# Side chains at the interface of a YbeY minibinder

The target is endoribonuclease YbeY from Cyanophyceae: MEGFLDLYLELNVPSPVEEATWHRWFEVWLRELGVTDPCELSLCLTSDEHIRQLNREFRHIDAPTDVLAFAAEETSTPVELQKITGVRLLGDIVISVPTACAQAKAQGQRLSRELAWLASHGLLHLLGWDHPDELSLQRMLQQQHHLLAAIQEDLEVTHGQQP

The starting design is an 81-residue minibinder: MSALEKGFDFFLIKLAIFSYDFEKIDELRKLFEKVKENNYKEELIEEFIELSKEIAEGNKRAEKILKEFEAFLEEKKKKSQ

Co-folded model of the target and the binder:
């Protein structure tokens, strides 16, 4: 079994999901989405203040948010830079863990499931999915449900609870 | 919308994701505006790189991104000749 994804995980806030599990989830999702060429993406788990800074600077909205996705195509990546890296650059997903935690609590869901939901949403954006209208939103939500179903066994395992 | 400007935008976003020093990131953004206003004057690009090195120090991912950006700048220099 040969891996094809270079996942870069930046933890500014603790993750209830281990790095190896994140890597497995993204590889499963990319396979489900038909992406198996060597590629790279980053996931940053961070604070409300950090994601607010990014949102202000690069989206012109001075407020925290739950997830930001910076697709390599949307960040105007030049051809020369992609030749230097040697792999397909997908982009970056940034999640506010405090916001995800509040959302999980409000929905009666585990934080790990909410993080998976937000990460899958970000991944779809990196691959060019968008939801400008209600029909496209429903298609995107349906796809997210399929992606979460593909990792359901991992979501049923409690990583932060020990006897 | 030059390839050079796009490369700086890409690098700045990447560095901002992997840096928690918000003040230095904002300073770097302002320095990029000066670089643009002065037609990418070499001395200002060097100042931008020096500040970027300071921001990236001690973070392996940020240091890798900086190396890739420096290679990009060198490639653009060769093609402009």
């Amino acid at each position: 079994m040969e891996g094809f994804l270079d996942l870069y995980l930046e933890l500014n806030v603790p993750s209830p999901v281990e790095e190896a599990t994140w890597h497995r989830w993204f590889e499963v999702w990319l396979r489900e989405l038909g992406v198996t060429d060597p590629c790279e993406l980053s996931l940053c788990l961070t604070s409300d203040e950090h994601i607010r800074q990014l949102n202000r600077e690069f989206r012109h909205i001075d407020a925290p948010t739950d997830v930001l996705a910076f697709a390599a195509e949307e960040t105007s990546t030049p051809v020369e830079l992609q030749k230097i890296t040697g792999v397909r650059l997908l982009g970056d997903i940034v999640i506010s863990v405090p916001t995800a935690c509040a959302q999980a609590k409000a929905q009666g869901q585990r934080l790990s499931r909410e993080l998976a939901w937000l990460a899958s949403h970000g991944l779809l954006h990196l691959l060019g999915w968008d939801h400008p209208d209600e029909l496209s939103l429903q298609r995107m939500l349906q796809q997210q449900h399929h992606l979460l179903a593909a990792i359901q066994e991992d979501l049923e395992v409690t990583h932060g609870q020990q006897p | 919308m030059s390839a050079l400007e796009k490369g700086f935008d890409f690098f700045l976003i990447k560095l901002a994701i992997f840096s928690y020093d918000f003040e230095k990131i904002d300073e770097l953004r302002k320095l990029f505006e000066k670089v643009k206003e002065n037609n990418y004057k070499e001395e200002l690009i060097e100042e931008f790189i020096e500040l970027s090195k300071e921001i990236a120090e001690g973070n392996k991912r940020a240091e890798k991104i900086l190396k890739e950006f420096e290679a990009f700048l060198e490639e653009k220099k060769k093609k402009s000749q």

The site includes a stretch of YbeY sheet, where target C44, F70 and V94 lie near the acidic E10, E40 and D92, and helices carrying target H50 to F58 and E80 to T85. Binder helix 1 lies across the sheet, helix 2 meets the helix bearing target E57, and helix 4 reaches from target Y8 to E80.

All structures and binding outcomes here are computed predictions, and none comes from an experiment. Each mutant is built on and compared with the baseline, the best design so far. Residues belong to the binder unless marked as the target's.

## 1. F10L and A16L

What do two leucines in helix 1 do to the starting design?

Result: They are predicted to impair binding. F10 rests on target T77 and L81, whereas L10 meets T75 and S76. L16 trades alanine's contact with target F58 for Q53, L54 and E57, while I17 loses target C44 and V94. The extra bulk at 16 may lift the helix off the sheet, though neither substitution is tested alone.

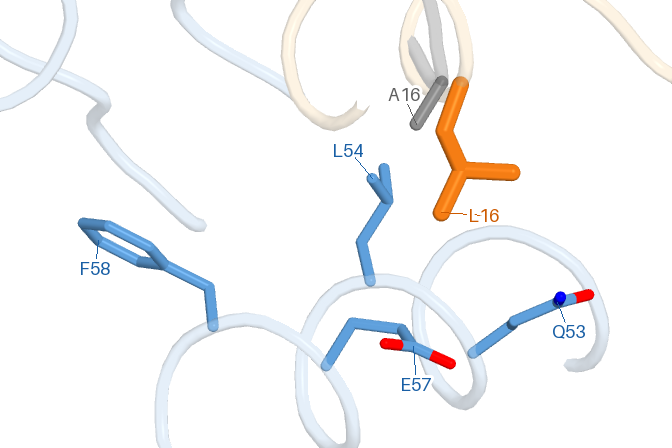
A16L beside target Q53, L54, E57 and F58, with the old side chain gray, the new one orange and target residues blue. Only one of the repeated predictions is pictured each time, with dashes for its possible hydrogen bonds; only those that persist from model to model count as bonds in the text.

## 2. I13Y, I17D and R61W

How does the binder fare with tyrosine and aspartate in helix 1 and tryptophan in helix 4?

Result: It ranks far lower. The mutant cannot be placed reliably on the target, so only the old contacts offer clues. I13 and I17 cover a largely nonpolar patch including target L54, F58, F70 and V94, and R61 pairs with target E40. Burying aspartate there, beside target D92, is plausibly costly, but any of the substitutions may contribute.

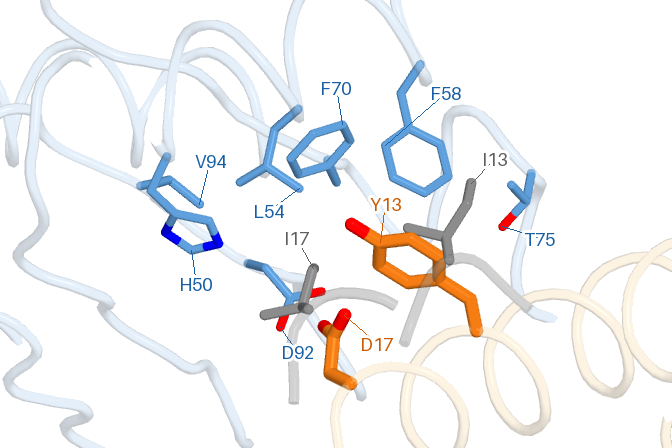
I17D and I13Y among target L54, F58, F70, D92 and V94.

## 3. K14Y and Y20S

What follows if helix 1 gains a tyrosine and the next loop swaps one for serine?

Result: Affinity is expected to fall, so the starting design remains the baseline. Y14 still touches target D92 but cannot form lysine's salt bridge. S20 gives up tyrosine's packing against target N12 and H50 and its hydrogen bond to target S47. Either loss could matter.

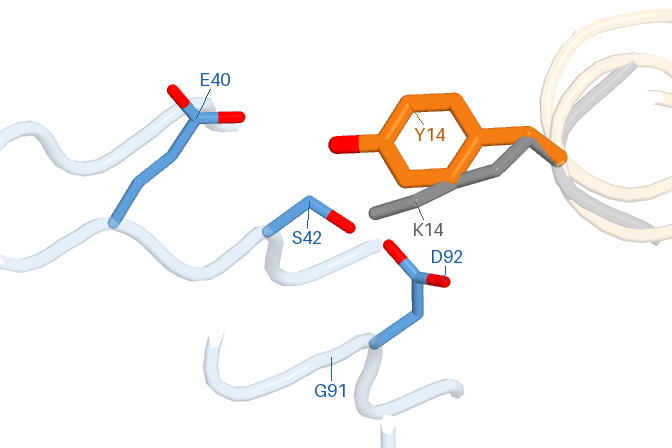
K14Y near target E40, S42, G91 and D92.

## 4. F10Y, Y20N and E68R

Where does a mutant rank with an added hydroxyl in helix 1, asparagine in the loop and a reversed charge in helix 4?

Result: It ranks higher and becomes the baseline. Y10 keeps target T77 and L81 and adds L89. Whereas E68 leans on target I84, R68 reaches T85 and forms a salt bridge with target E40. N20 only grazes tyrosine's former packing partners, so the gains at 10 and 68 may together outweigh a looser loop.

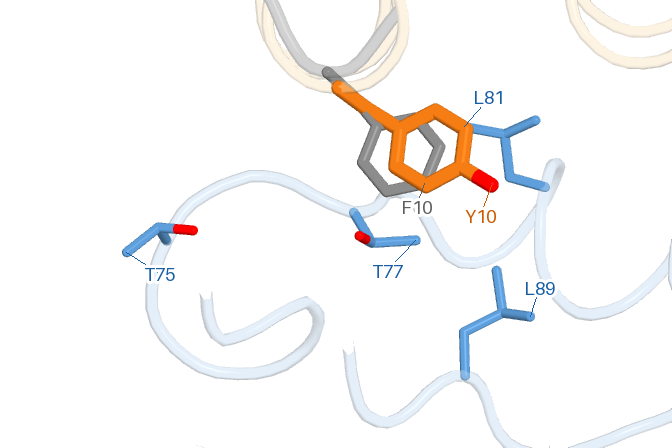
F10Y with target T75, T77, L81 and L89.

## 5. N20T and K76N

Do threonine in the loop and asparagine in helix 4 shift the prediction?

Result: The ranking is about the same, and the baseline stays. T20 sits more closely against target H50 than N20 does, while N76 loses the salt bridge to target E80. These effects may cancel, or both may be small.

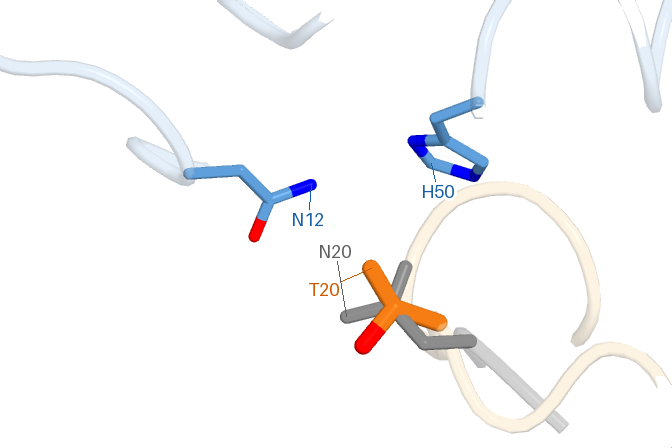
N20T beside target N12 and H50.

## 6. L12I and K76M

What about isoleucine in helix 1, paired with methionine at 76?

Result: The pair is predicted to improve binding and is carried forward. I12 settles against target F58, which L12 only brushes. M76 replaces the salt bridge to target E80 with packing, and K79 also gains packing there. Even a charged target residue has methylene groups that a nonpolar side chain can cover, although the credit here cannot be divided.

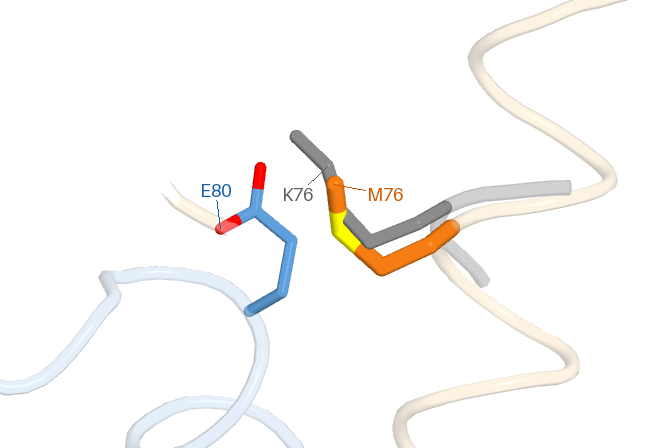
K76M next to target E80.

## 7. F18R, S19R and K64N

How does the baseline respond to two arginines at the end of helix 1 and asparagine in helix 4?

Result: Predicted binding is essentially unchanged, and none is kept. R18 preserves phenylalanine's contact with target E10, adding a hydrogen bond to target S42 and a salt bridge to D92. R19 finds no lasting partner, and N64 drops lysine's hydrogen bond to target Y8. New polar contacts may do little more than repay the cost of shedding water.

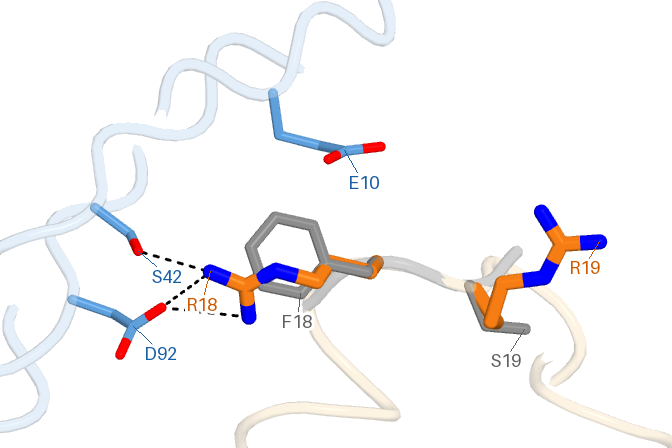
F18R and S19R with target E10, S42 and D92.

## 8. Y10M and K14T

What happens when helix 1 takes methionine at 10 and threonine at 14?

Result: This is expected to enhance affinity, and both join the baseline. M10 holds target L81 and exchanges L89 for A72 and T77, perhaps because a flexible chain adapts well to this surface. T14 hydrogen-bonds to target D92 in place of the salt bridge, so a positive charge at 14 appears dispensable. Elsewhere, R61 switches from target E10 to E40.

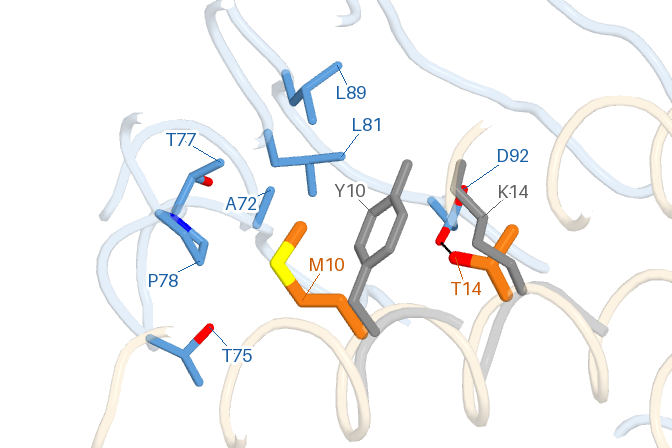
Y10M and K14T among target A72, T77, L81, L89 and D92.

## 9. A3L and I17L

How do leucines near both ends of helix 1 compare with the baseline?

Result: The mutant ranks far lower. L3 touches target P78 just as alanine does. L17 retains target L54, D92 and V94 but loses C44 and F70, and M10 slips off target L81. Leucine matches isoleucine in size but branches one carbon farther out, suggesting that shape matters at 17.

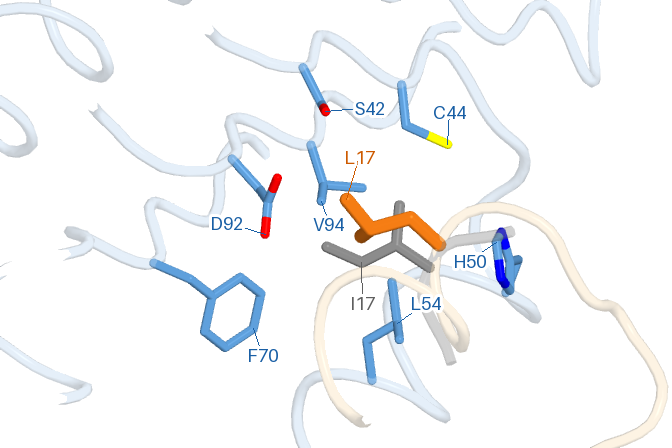
I17L among target C44, L54, F70, D92 and V94.

## 10. R68Y and A71L

What is the effect of tyrosine and leucine in the middle of helix 4?

Result: They are expected to reduce affinity. Y68 keeps target T85 but loses L81, and a hydrogen bond replaces the salt bridge to target E40. L71 finds no partner beyond alanine's, target I84. A3 and K6 both leave target P78, hinting that the bulkier residues shift the binder.

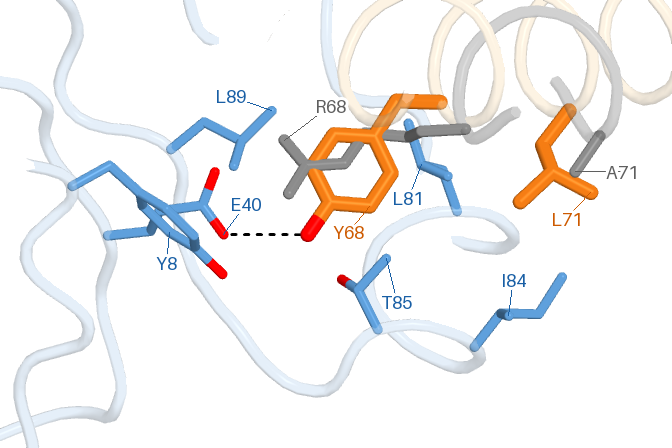
R68Y and A71L with target E40, L81, I84 and T85.

## 11. I17S and S19N

How do serine and asparagine fare at the end of helix 1?

Result: Binding is predicted to be impaired. Of isoleucine's partners, S17 retains only target D92, abandoning C44, L54, F70 and V94. N19 makes a backbone hydrogen bond with target H50, which apparently cannot make up for leaving that nonpolar pocket unfilled.

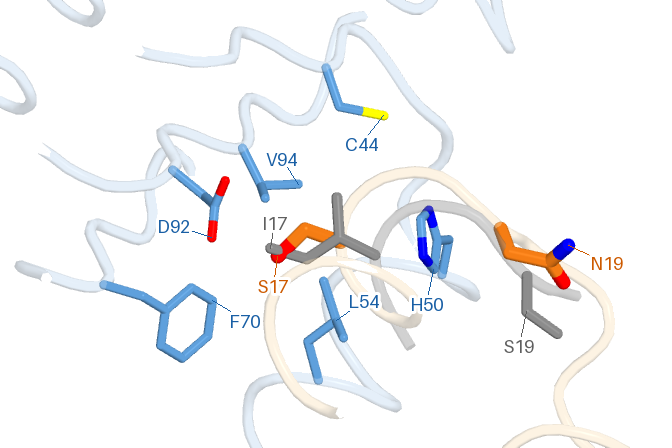
I17S and S19N near target C44, H50, L54, F70, D92 and V94.

## 12. F22M, R29K and R61M

What comes of methionine and lysine in helix 2, together with methionine in helix 4?

Result: The combination ranks lower. F22 lies on target H50, Q53 and L54, while M22 meets Q53 and E57. K29 keeps the salt bridge to target E57 without arginine's packing or its hydrogen bond to the backbone. M61 stays on target Y8 but cannot pair with E40. This mutant alone cannot separate these losses.

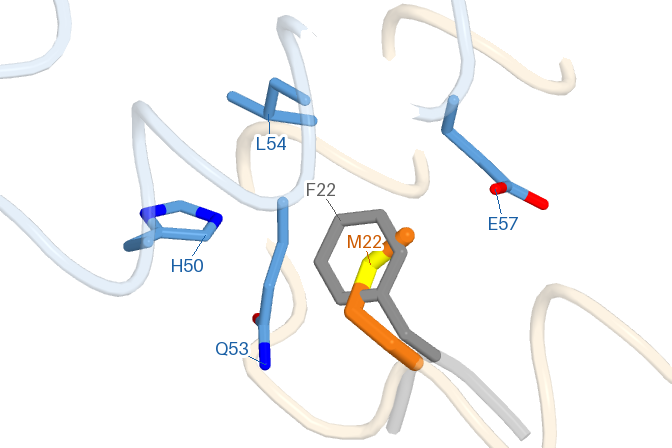
F22M against target H50, Q53, L54 and E57.

## 13. R61L and F72L

What if helix 4 carries leucine at both 61 and 72?

Result: Reduced affinity is expected. L61 touches target E10 instead of Y8 and E40. The F72 ring spans target P78, E80 and L81, whereas L72 merely skims L81 and I84. Leucine probably lacks the reach for that surface, though the change at 61 may share the cost.

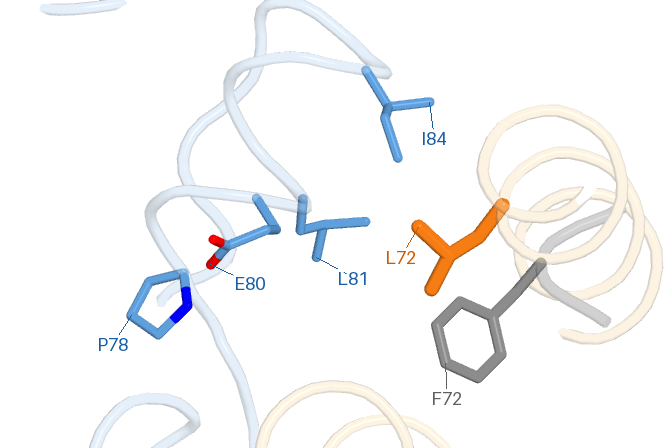
F72L beside target P78, E80, L81 and I84.

## 14. I17L and K79R

How does leucine at 17 behave alongside arginine near the end of helix 4?

Result: The pair is predicted to impair binding severely. R79 preserves lysine's packing and salt bridge with target E80. L17 keeps target C44 and D92 but loses L54, F70 and V94. Mutant 9 shares I17L, the loss of target F70 and a large drop, making this substitution the likely cause.

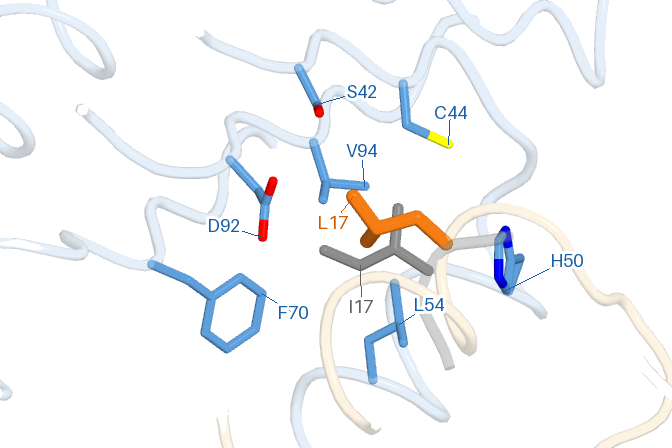
I17L with target C44, L54, F70, D92 and V94.

## 15. T14Q and K64D

Where do glutamine in helix 1 and aspartate in helix 4 leave the design?

Result: It ranks higher, replacing mutant 8 as the baseline. Q14 hydrogen-bonds to target D92 as threonine does, and D64 loses lysine's bond to target Y8. These contacts do not explain the gain. It may be indirect, since N20 now rests on target H50 and R61 bonds to target S42.

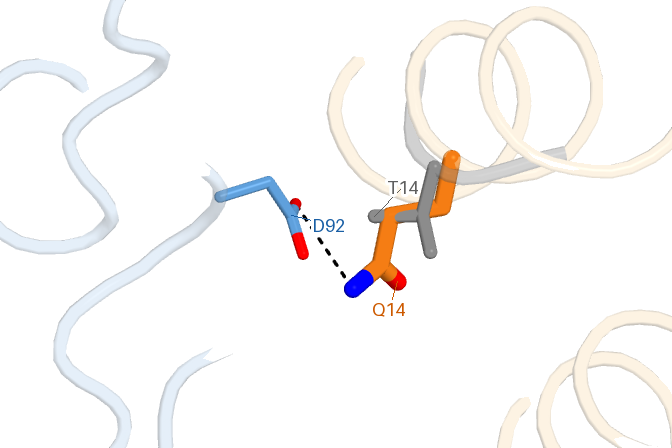
T14Q next to target D92.

## 16. D26N and R29K

What do asparagine and lysine in helix 2 change?

Result: Expected affinity stays about level, and neither is adopted. N26 removes a negative charge near target E57. K29 maintains the salt bridge to that residue but loses the bond to its backbone and the contact with target F58. Relief of repulsion may offset those losses.

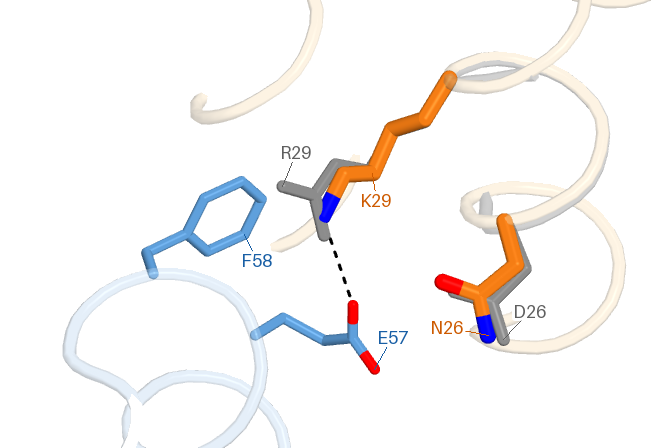
R29K and D26N beside target E57 and F58.

## 17. F18R and E37K

How does arginine at 18 fare with a charge reversal in helix 2?

Result: The mutant ranks about even with the baseline, which stays. Position 37 has no stable target contact in either form. R18 forms salt bridges with target E10 and D92 and a hydrogen bond to S42, while Q14 loses target D92 and R61 loses target S42. Arginine seems largely to take over partners already served.

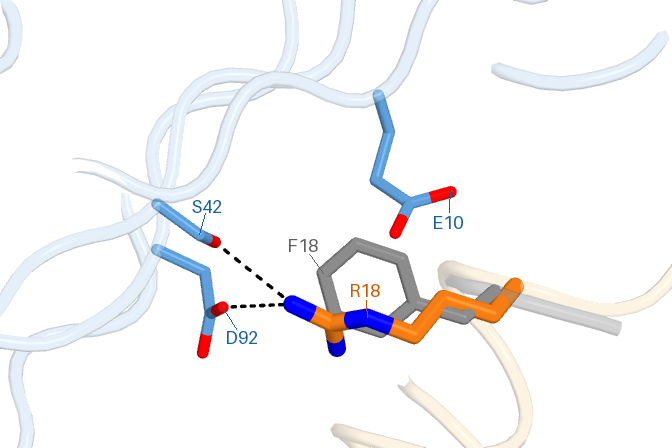
F18R among target E10, S42 and D92.

## 18. R29K and R61M

What happens when arginines in helices 2 and 4 become lysine and methionine?

Result: Predicted binding hardly moves, and the baseline is retained. Here K29 reproduces arginine's contacts with target E57 and F58. M61 keeps target Y8 but gives up E40 and S42. Tolerance of this pair points to F22M as the main liability in mutant 12, although the baselines differ.

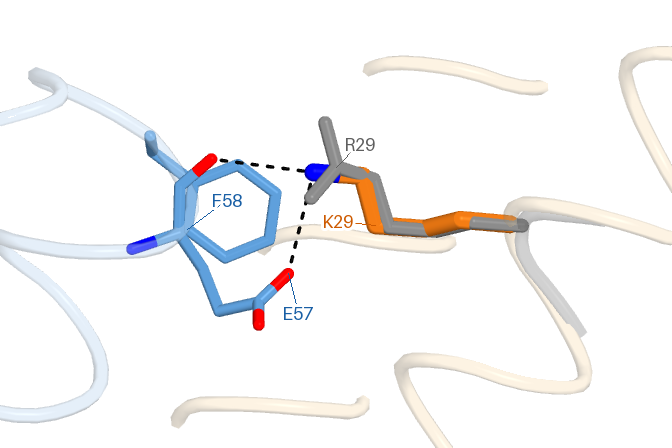
R29K with target E57 and F58.

## The resulting design and what YbeY favors

Mutant 15 is the best overall and ranks far higher than the start: MSALEKGFDMFIIQLAIFSNDFEKIDELRKLFEKVKENNYKEELIEEFIELSKEIAEGNKRAEDILKRFEAFLEEMKKKSQ

Its net substitutions are F10M, L12I, K14Q, Y20N, K64D, E68R and K76M, and its interface is predicted with confidence.

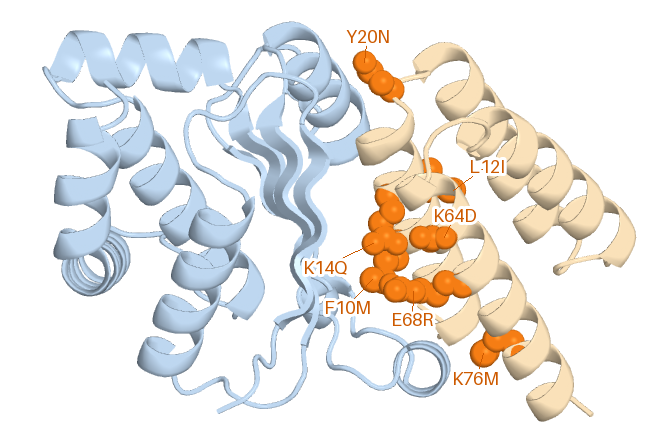
The whole final complex, with the target pale blue, the binder pale orange and side chains that differ from the start as orange spheres.

The predictions favor a nonpolar face on helix 1, centered on isoleucine at 17 against target C44, L54, F70 and V94. I12, I13 and a small A16 cover target F58, methionine at 10 meets target L81, and a neutral hydrogen-bond donor at 14 suits target D92.

On the flanks, they favor aromatic rings at 22, against target H50 to L54, and at 72, against target P78 to L81. Arginine at 68 pairs with target E40, while M76 and K79 share target E80. Because substitutions come in groups, these preferences are inferences. Arginine at 18, threonine at 20, lysine at 29 and methionine at 61 appear tolerable.

The predictions argue most strongly against replacing I17, whether with a polar residue or its isomer leucine. They also disfavor combinations that add bulk at 16 or 71 or remove the rings at 22 or 72, and they do not reliably reward extra salt bridges.